# A nanobody against a PAS domain, side chain by side chain

Our target came from an Arsenicicoccus PAS domain S-box protein: MAESRQQEEYFRSLVQDSQDVIMICDGRGVLEYVSPVAERVIGTEEALRSVDDPRSSTLAEVLFVDPTVVTEALRLAKDEGSALFDVQTDGRVLETSVAPRPDGFVVAVRDVTARVSCASGCTRSPTTTP

Our starting binder was a 124-residue nanobody: QVQLVETGGGLVQPGGSLRLSCAASGFTFSDYDMGWARQVPGKGLEWVSYIWTQDATLFQSSVKGRFTISRDNAKSTVYLQMNSLKPEDTAVYYCARKDPDGFSPYDLGSYDYWGQGTQVTVSS

Predicted structure:
Amino acid sequence: MAESRQQEEYFRSLVQDSQDVIMICDGRGVLEYVSPVAERVIGTEEALRSVDDPRSSTLAEVLFVDPTVVTEALRLAKDEGSALFDVQTDGRVLETSVAPRPDGFVVAVRDVTARVSCASGCTRSPTTTP
Amino acid sequence: QVQLVETGGGLVQPGGSLRLSCAASGFTFSDYDMGWARQVPGKGLEWVSYIWTQDATLFQSSVKGRFTISRDNAKSTVYLQMNSLKPEDTAVYYCARKDPDGFSPYDLGSYDYWGQGTQVTVSS
């Protein structure tokens, strides 16, 4: 549908100003769009490359996670309408949400390291030293 | 012998929080993905959350944003932090070990060992 392409271009213009990383991938996790903030927020070499050439990369490569993490998250999102998974990379906690589209998935990545700031990454614990 | 022991259940008011712990023994904990499931009264057993050995996590849609899962390989323990609890979260919560040969983390048949469960009750 030609109108579908126009809606995607409008959506992309809105998300390029977002502080969250926005990505679009196909059903296999091959990227079709990566918002420019991915360079700063994700920071992997694959994220740098994918902003200019998204189809050279997969979601798993950009997030630096085992492909099964992405495969299962995409499957769950298709089955339940959304999926949430977290990854830890380079001392950051990246909250990743996935929603299905007719031709793939929309993925949003937010750095939540400051929100998950408790020692040991859980509730208060009686740990005294590192 | 593989053993999984859940603790931390109890009675809490709606909006409250609980942290469940699952102590594992009898296997190399750091080599296995782990999950949580729950037996909701009247609904049967349902998958809740999953953690990979590399600490990536996955959640059932009804608990996303409210629950977190973590692991401490030095203590051979997996945790489920439950915040903003609702009466619908009332259940017996089970820790389980993922069978490496199983497929989906949210398919309960993919788990080869289960704990005895801990009761969580959310009620005023």
């Amino acid at each position: 549908m030609a109108e579908s392409r126009q809606q995607e271009e409008y959506f992309r213009s809105l998300v390029q100003d977002s502080q969250d990383v926005i990505m679009i991938c196909d059903g296999r996790g091959v990227l079709e769009y990566v918002s420019p903030v991915a360079e700063r927020v994700i920071g992997t070499e694959e994220a740098l490359r994918s902003v200019d050439d998204p189809r050279s990369s997969t979601l798993a490569e950009v997030l630096f996670v085992d492909p099964t993490v992405v495969t299962e998250a995409l499957r769950l999102a298709k089955d339940e309408g959304s999926a949430l998974f977290d990854v830890q990379t380079d001392g950051r906690v990246l909250e990743t949400s996935v929603a299905p589209r007719p031709d793939g998935f929309v993925v949003a990545v937010r750095d939540v390291t400051a929100r998950v700031s408790c020692a040991s990454g859980c509730t208060r614990s009686p740990t005294t030293t590192p | 012998q593989v053993q999984l022991v859940e603790t931390g259940g109890g009675l809490v008011q709606p909006g409250g929080s609980l942290r469940l712990s699952c102590a594992a023994s009898g296997f190399t904990f750091s080599d296995y993905d782990m999950g949580w499931a729950r037996q909701v009264p009247g609904k049967g057993l349902e998958w809740v959350s999953y953690i990979w050995t590399q600490d990536a996590t996955l959640f059932q849609s009804s608990v996303k944003g409210r629950f977190t899962i973590s692991r401490d390989n030095a203590k051979s323990t997996v945790y489920l932090q439950m915040n903003s609890l609702k009466p619908e979260d009332t259940a017996v919560y089970y820790c389980a070990r993922k069978d490496p040969d199983g497929f989906s983390p949210y398919d309960l048949g993919s788990y080869d060992y289960w704990g005895q469960g801990t009761q969580v009750t959310v009620s005023s």

The site paired a target helix, bearing Val69, Glu72, Leu76 and Asp79, with a strand bearing Leu84 and Asp86. The nanobody's CDR2 lay along the strand and reached onto the helix, where CDR3 joined it, with framework residues assisting. Numbering is sequential along each chain, not by an antibody scheme.

All structures and binding effects here were computed, and none was checked by experiment. Each round mutated the running best, beginning with the starting design.

## CDR2 along the target strand

Per the model, the first mutation, T57K, probably left recognition of the target intact. Like threonine, Lys57 paired its backbone with that of target Asp86, and it added packing there, while binder Ser61 lost its backbone hydrogen bond to target Glu80. Backbone pairing can survive a change of side chain, which may explain the tolerance. Thr57 stayed.

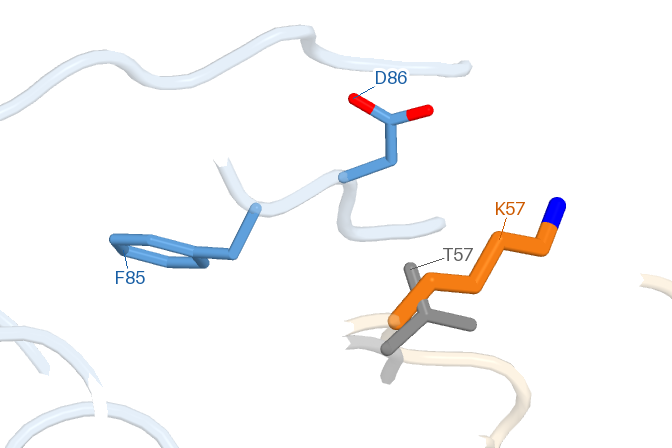
T57K near target Phe85 and Asp86, with the old side chain in gray, the new one in orange and target residues in blue. Dashes in these pictures mark polar contacts in a single prediction; the text counts only contacts that most of the models share.

One would have expected the A56D variant, compared with the running best, to bind the target more weakly. Ala56 had rested against target Val69, and the variant could not be placed reliably. A charge beside that hydrophobic side chain was plausibly costly, and alanine was kept.

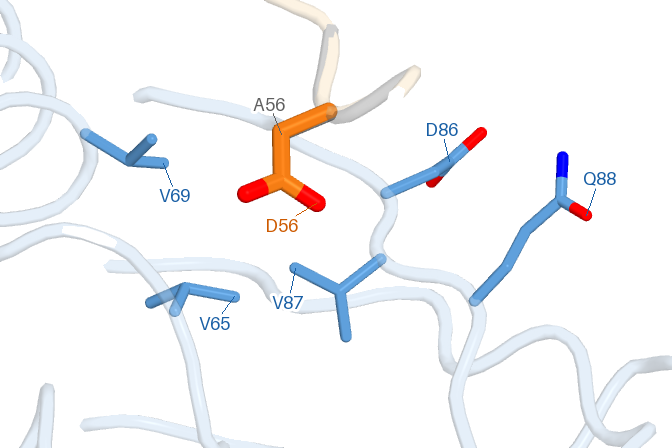
A56D, laid onto the earlier design's pose, near target Val65, Val69 and Asp86.

Round three put F59K in the binder and predicted a likely better binder than the running best. Lys59 retained phenylalanine's backbone pairing and packing with target Leu84 and added a salt bridge to Asp86. That attraction may have outweighed the hydrogen bonds lost from binder Ser61 and Lys64 to target Glu80 and Ser82. F59K was carried forward.

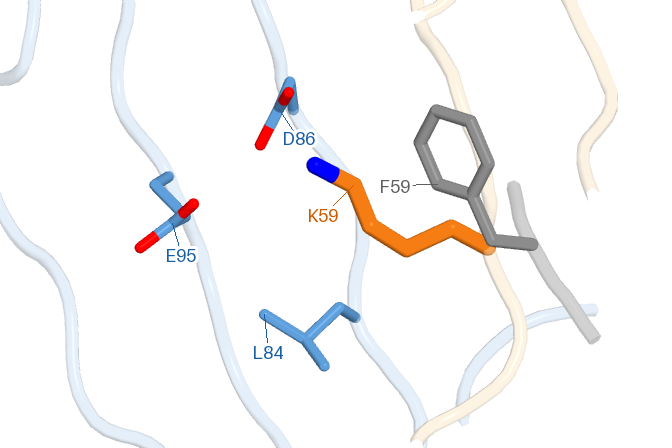
F59K beside target Leu84, Asp86 and Glu95.

Given A56F, the next variant was expected to fall far short of the running best in binding the target. Alanine had fitted against target Val69, but phenylalanine yielded no dependable arrangement. With both a charged and a hydrophobic replacement faring worse, the simplest inference was a lack of room. Ala56 remained.

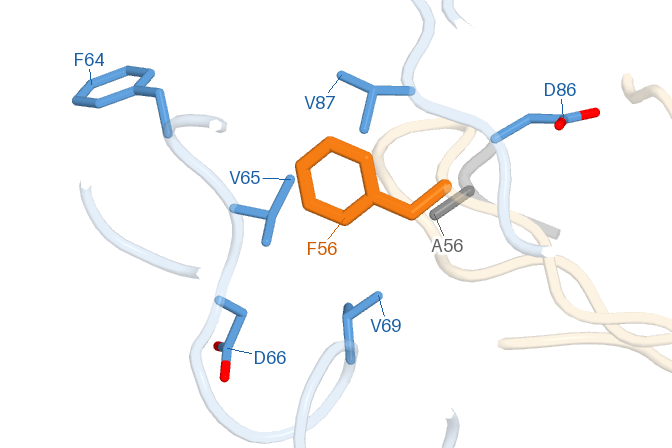
A56F among target Phe64, Val65, Val69 and Val87.

## Where CDR2 and CDR3 met the helix and strand

In the model, L58V, S104D and P105L together seemed to diminish affinity. Binder Leu58 had nestled against target Ala73 and Leu76, Pro105 had leaned on target Glu72, and Ser104 had only grazed Glu72 and Arg75. The new contacts were uncertain. Poorer packing or repulsion between acidic groups was conceivable, but no single mutation could be blamed, and all were dropped.

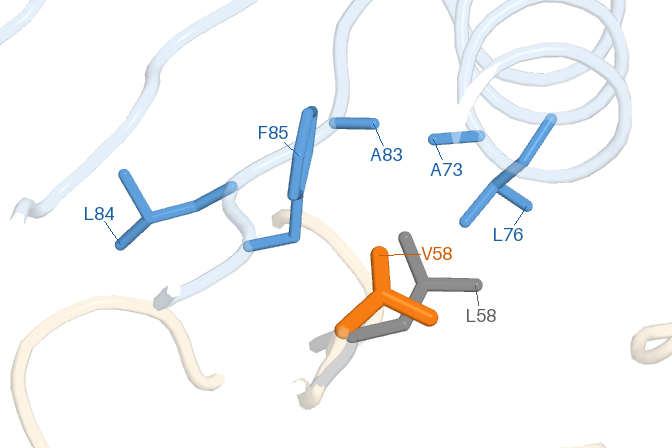
L58V near target Ala73, Leu76 and Phe85.

As a result of D55N in round six, predicted affinity was neither gained nor lost. Asp55 had scarcely reached target Asp86 and Gln88, whereas the neutral Asn55 packed against Gln88 and hydrogen-bonded to its backbone. Notice that these extra contacts brought no clear benefit, for reasons the structure did not reveal. The running best was unchanged.

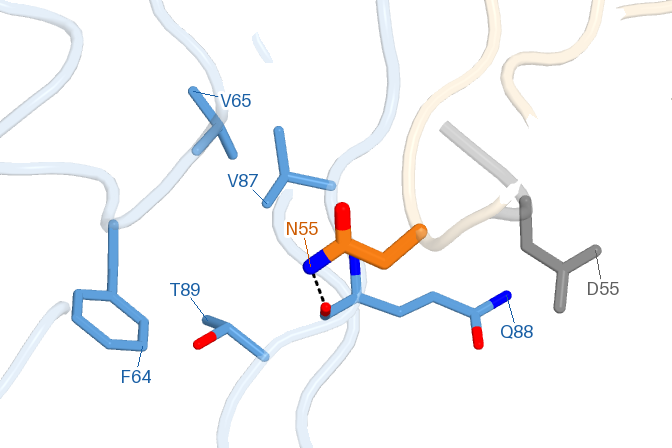
D55N beside target Phe64, Val87 and Gln88.

Per the model, L58F probably impaired recognition of the target severely. Leucine had sat against target Ala73 and Leu76, and the phenylalanine variant had no trustworthy placement. Both residues are hydrophobic, so shape presumably mattered, a reading also compatible with the earlier combination containing valine. Leu58 was retained.

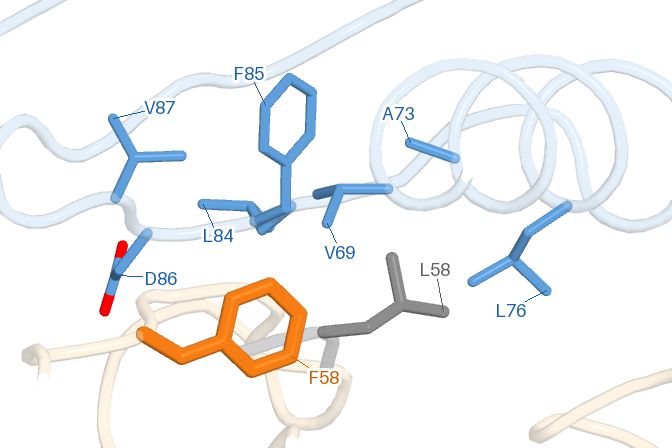
L58F, laid onto the earlier design's pose, near target Ala73, Leu76 and Phe85.

One would have expected the variant with W52Y, Q54G and P105L to bind far more weakly than the running best. Binder Trp52 had covered target Val69 and Glu72, Pro105 had also met Glu72, and Gln54 had lacked a steady partner. No reliable complex emerged. A smaller ring or looser loops might have hurt, but the effects could not be separated, and none of the mutations was kept.

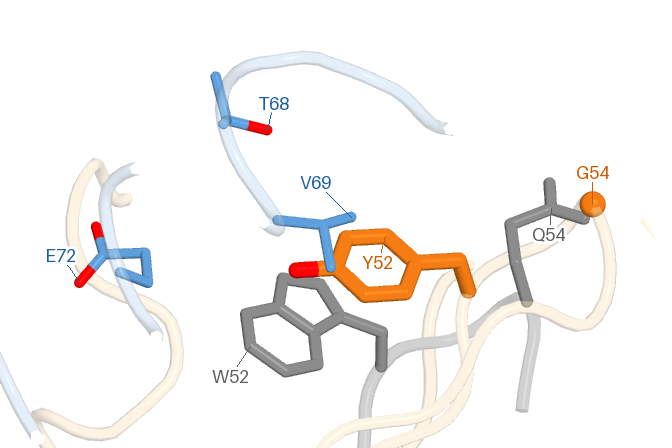
W52Y and Q54G with target Thr68, Val69 and Glu72.

With Y106H in the binder, round nine's prediction was a design likely on par with the running best. Histidine preserved tyrosine's packing against target Arg75 and Leu76 and its hydrogen bond to Asp79, though it no longer packed against Asp79. Binder Thr57 also lost a hydrogen bond to the backbone of target Asp86. A smaller polar ring apparently sufficed, but Tyr106 stayed.

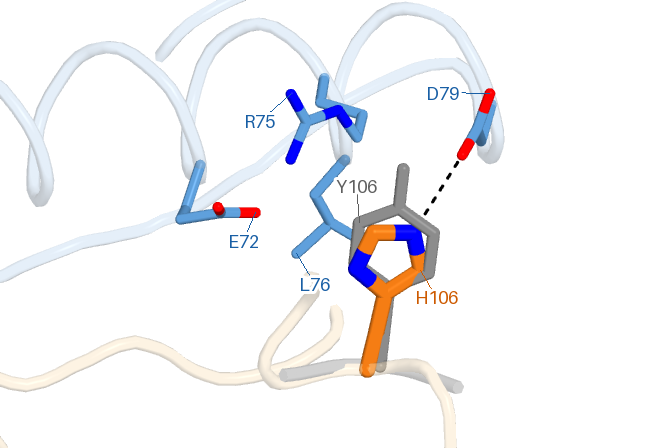
Y106H facing target Arg75, Leu76 and Asp79.

Given D55N, K59F and F103E, the variant in round ten was expected to surpass the running best in binding the target. Asn55 settled against target Gln88, which aspartate had only brushed. The restored Phe59 kept the backbone pairing and packing with target Leu84 but gave up the salt bridge to Asp86. Binder position 103 hardly touched target Glu72 before or after.

These contacts did not explain the gain. D55N alone had been neutral, lysine had earlier beaten phenylalanine at 59, and F103E was not tested alone, so the credit belonged to the combination. All three were carried forward.

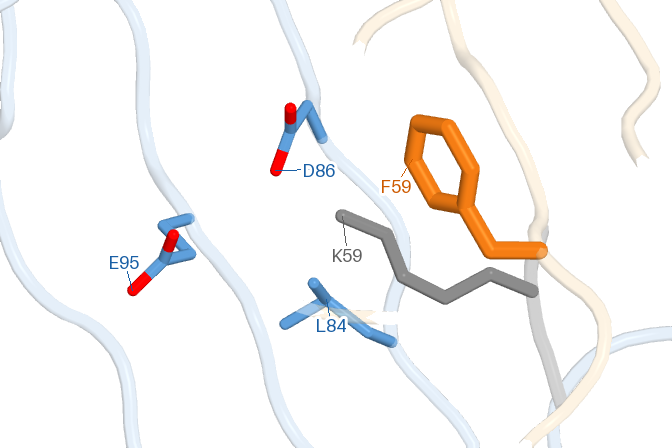
K59F beside target Leu84, Asp86 and Glu95.

## The face of the target helix

As a result of Y106F, a great deal of predicted affinity was lost. Tyr106 had lain against target Arg75 and Leu76 while hydrogen-bonding to Asp79. Phenylalanine lacks only the hydroxyl, yet the variant could not be positioned with confidence. Since histidine had kept that bond and been tolerated, the polar link looked important. Tyrosine was retained.

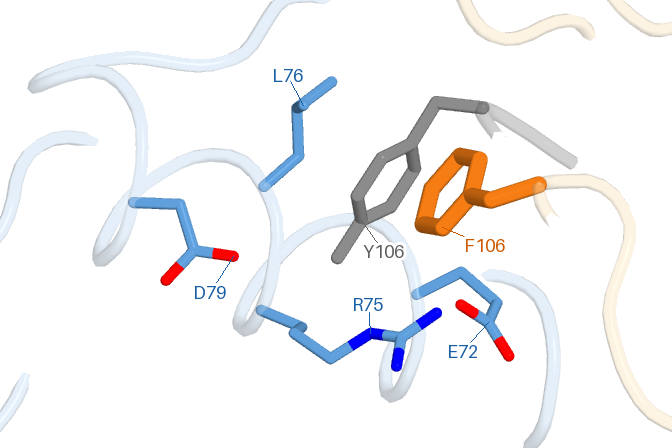
Y106F facing target Arg75, Leu76 and Asp79.

In round twelve, P105N seemed to enhance the computed affinity. Proline had simply packed against target Glu72, whereas Asn105 also bonded to it through its backbone, and binder Trp52 gained a hydrogen bond to target Thr68. Proline has no backbone NH, so replacing it plausibly supplied a donor for the glutamate. P105N joined the running best.

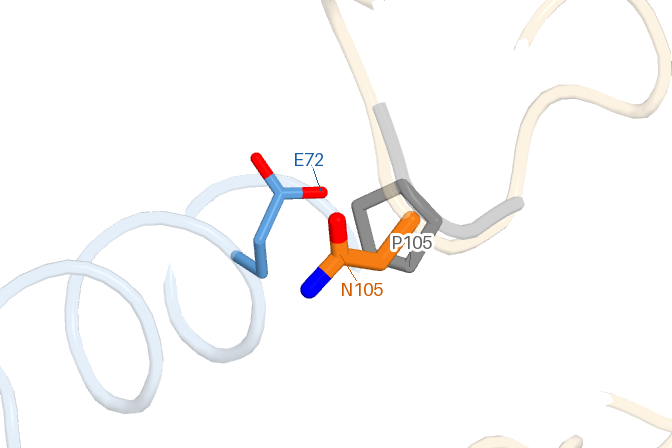
P105N next to target Glu72.

Per the model, W52V probably impaired recognition of the target greatly. Tryptophan had spanned target Val69 and Glu72 and bonded to Thr68, but valine reached only Val69. Binder Asn55 and Tyr106 also lost hydrogen bonds to target Phe64 and Asp79. Binder Tyr50 and Leu58 picked up contacts with Glu72, apparently too little to replace the broad indole ring. Trp52 stayed.

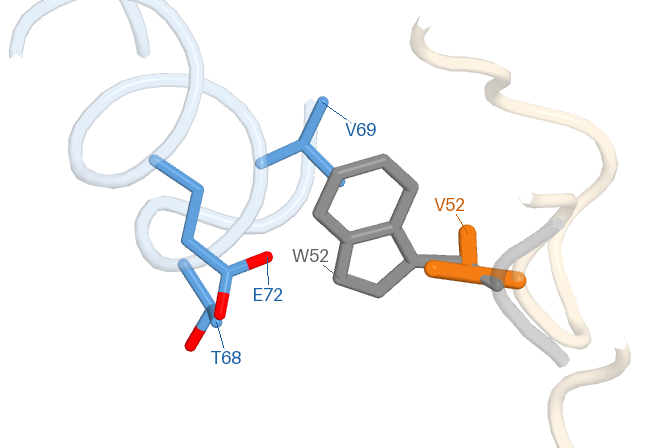
W52V against target Thr68, Val69 and Glu72.

## Around target Asp86 and Asp79

One would have expected the T57I variant to bind the target far more weakly than the running best. Isoleucine kept threonine's backbone pairing with target Asp86 and even added packing, so the contacts alone did not account for the drop. Perhaps a branched hydrocarbon suited that acidic neighbor poorly, where flexible, charged lysine had been acceptable. The mutation was set aside.

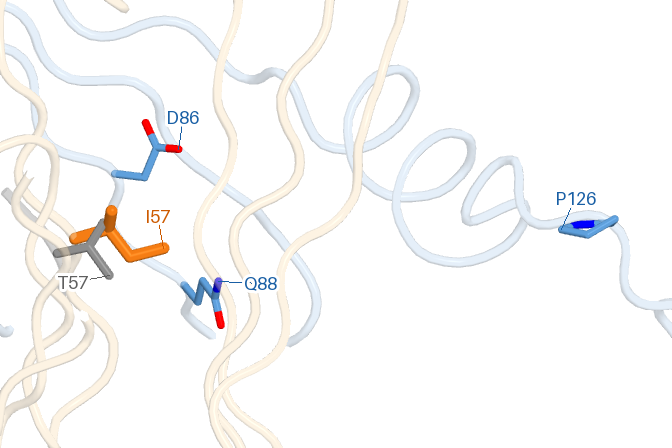
T57I near target Asp86, Gln88 and Pro126.

With T57S in the binder, the prediction was likely a better binder than the running best. The backbone pairing with target Asp86 persisted, and binder Trp52 gained packing against target Thr68. Serine keeps threonine's hydroxyl without the methyl branch, which may have let CDR2 settle more comfortably. T57S was carried forward.

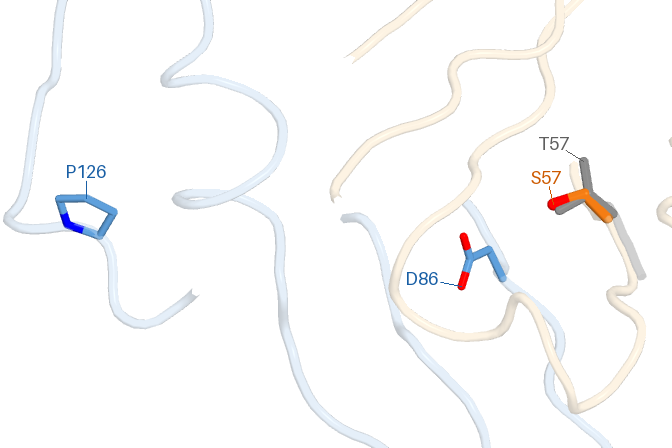
T57S near target Asp86 and Pro126.

Given Y106W, the variant was expected to fall far short of the running best in binding the target. Tryptophan packed against target Glu72, Arg75 and Leu76 but lacked tyrosine's hydrogen bonds to Asp79 and the helix backbone. Binder Trp52 also lost its hold on target Thr68, and Asn105 its backbone bond to Glu72. The larger ring seemingly missed the polar link and unsettled its neighbors, and Tyr106 remained.

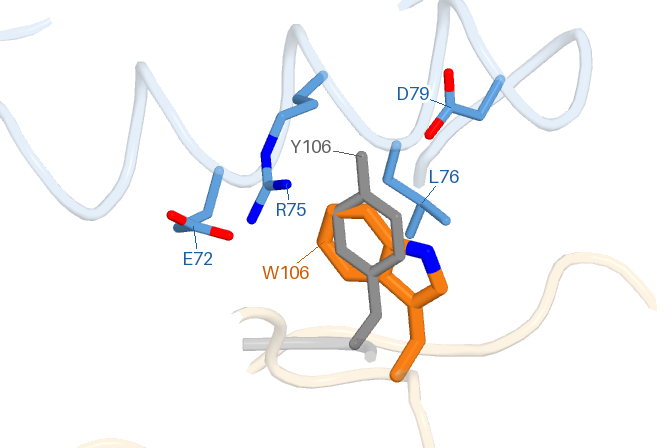
Y106W facing target Glu72, Arg75, Leu76 and Asp79.

## The interface as a whole

The best design overall came from round fifteen and was predicted to bind far better than the start. It carried D55N, T57S, F103E and P105N, with position 59 back at phenylalanine: QVQLVETGGGLVQPGGSLRLSCAASGFTFSDYDMGWARQVPGKGLEWVSYIWTQNASLFQSSVKGRFTISRDNAKSTVYLQMNSLKPEDTAVYYCARKDPDGESNYDLGSYDYWGQGTQVTVSS

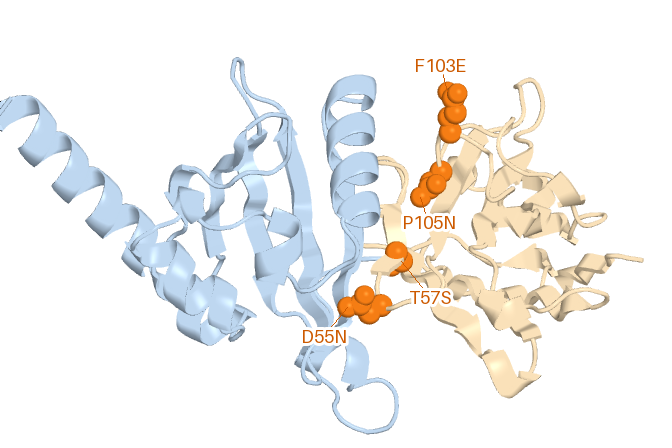
The whole final complex, with the target in pale blue, the binder in pale orange and side chains that differ from the start as orange spheres.

So what did this target want from a binder? Along its strand, the predictions favored backbone pairing from binder positions 55, 57 and 59 to target Gln88, Asp86 and Leu84. Small, polar serine did best at 57, lysine was tolerated, and isoleucine was one to avoid. Either lysine or phenylalanine served at 59, depending on the accompanying mutations, while Asn55 and Glu103 earned their places only within a combination.

Against the helix, the predictions favored a broad tryptophan at binder position 52, a small alanine at 56 and leucine at 58, with framework Trp47 also resting on target Leu76. In CDR3, they favored asparagine at 105, offering its backbone to target Glu72, and a ring at 106 that could hydrogen-bond to target Asp79, as tyrosine and histidine did. The changes to avoid were enlarging 56 or 58, shrinking 52, and giving up the bond to Asp79.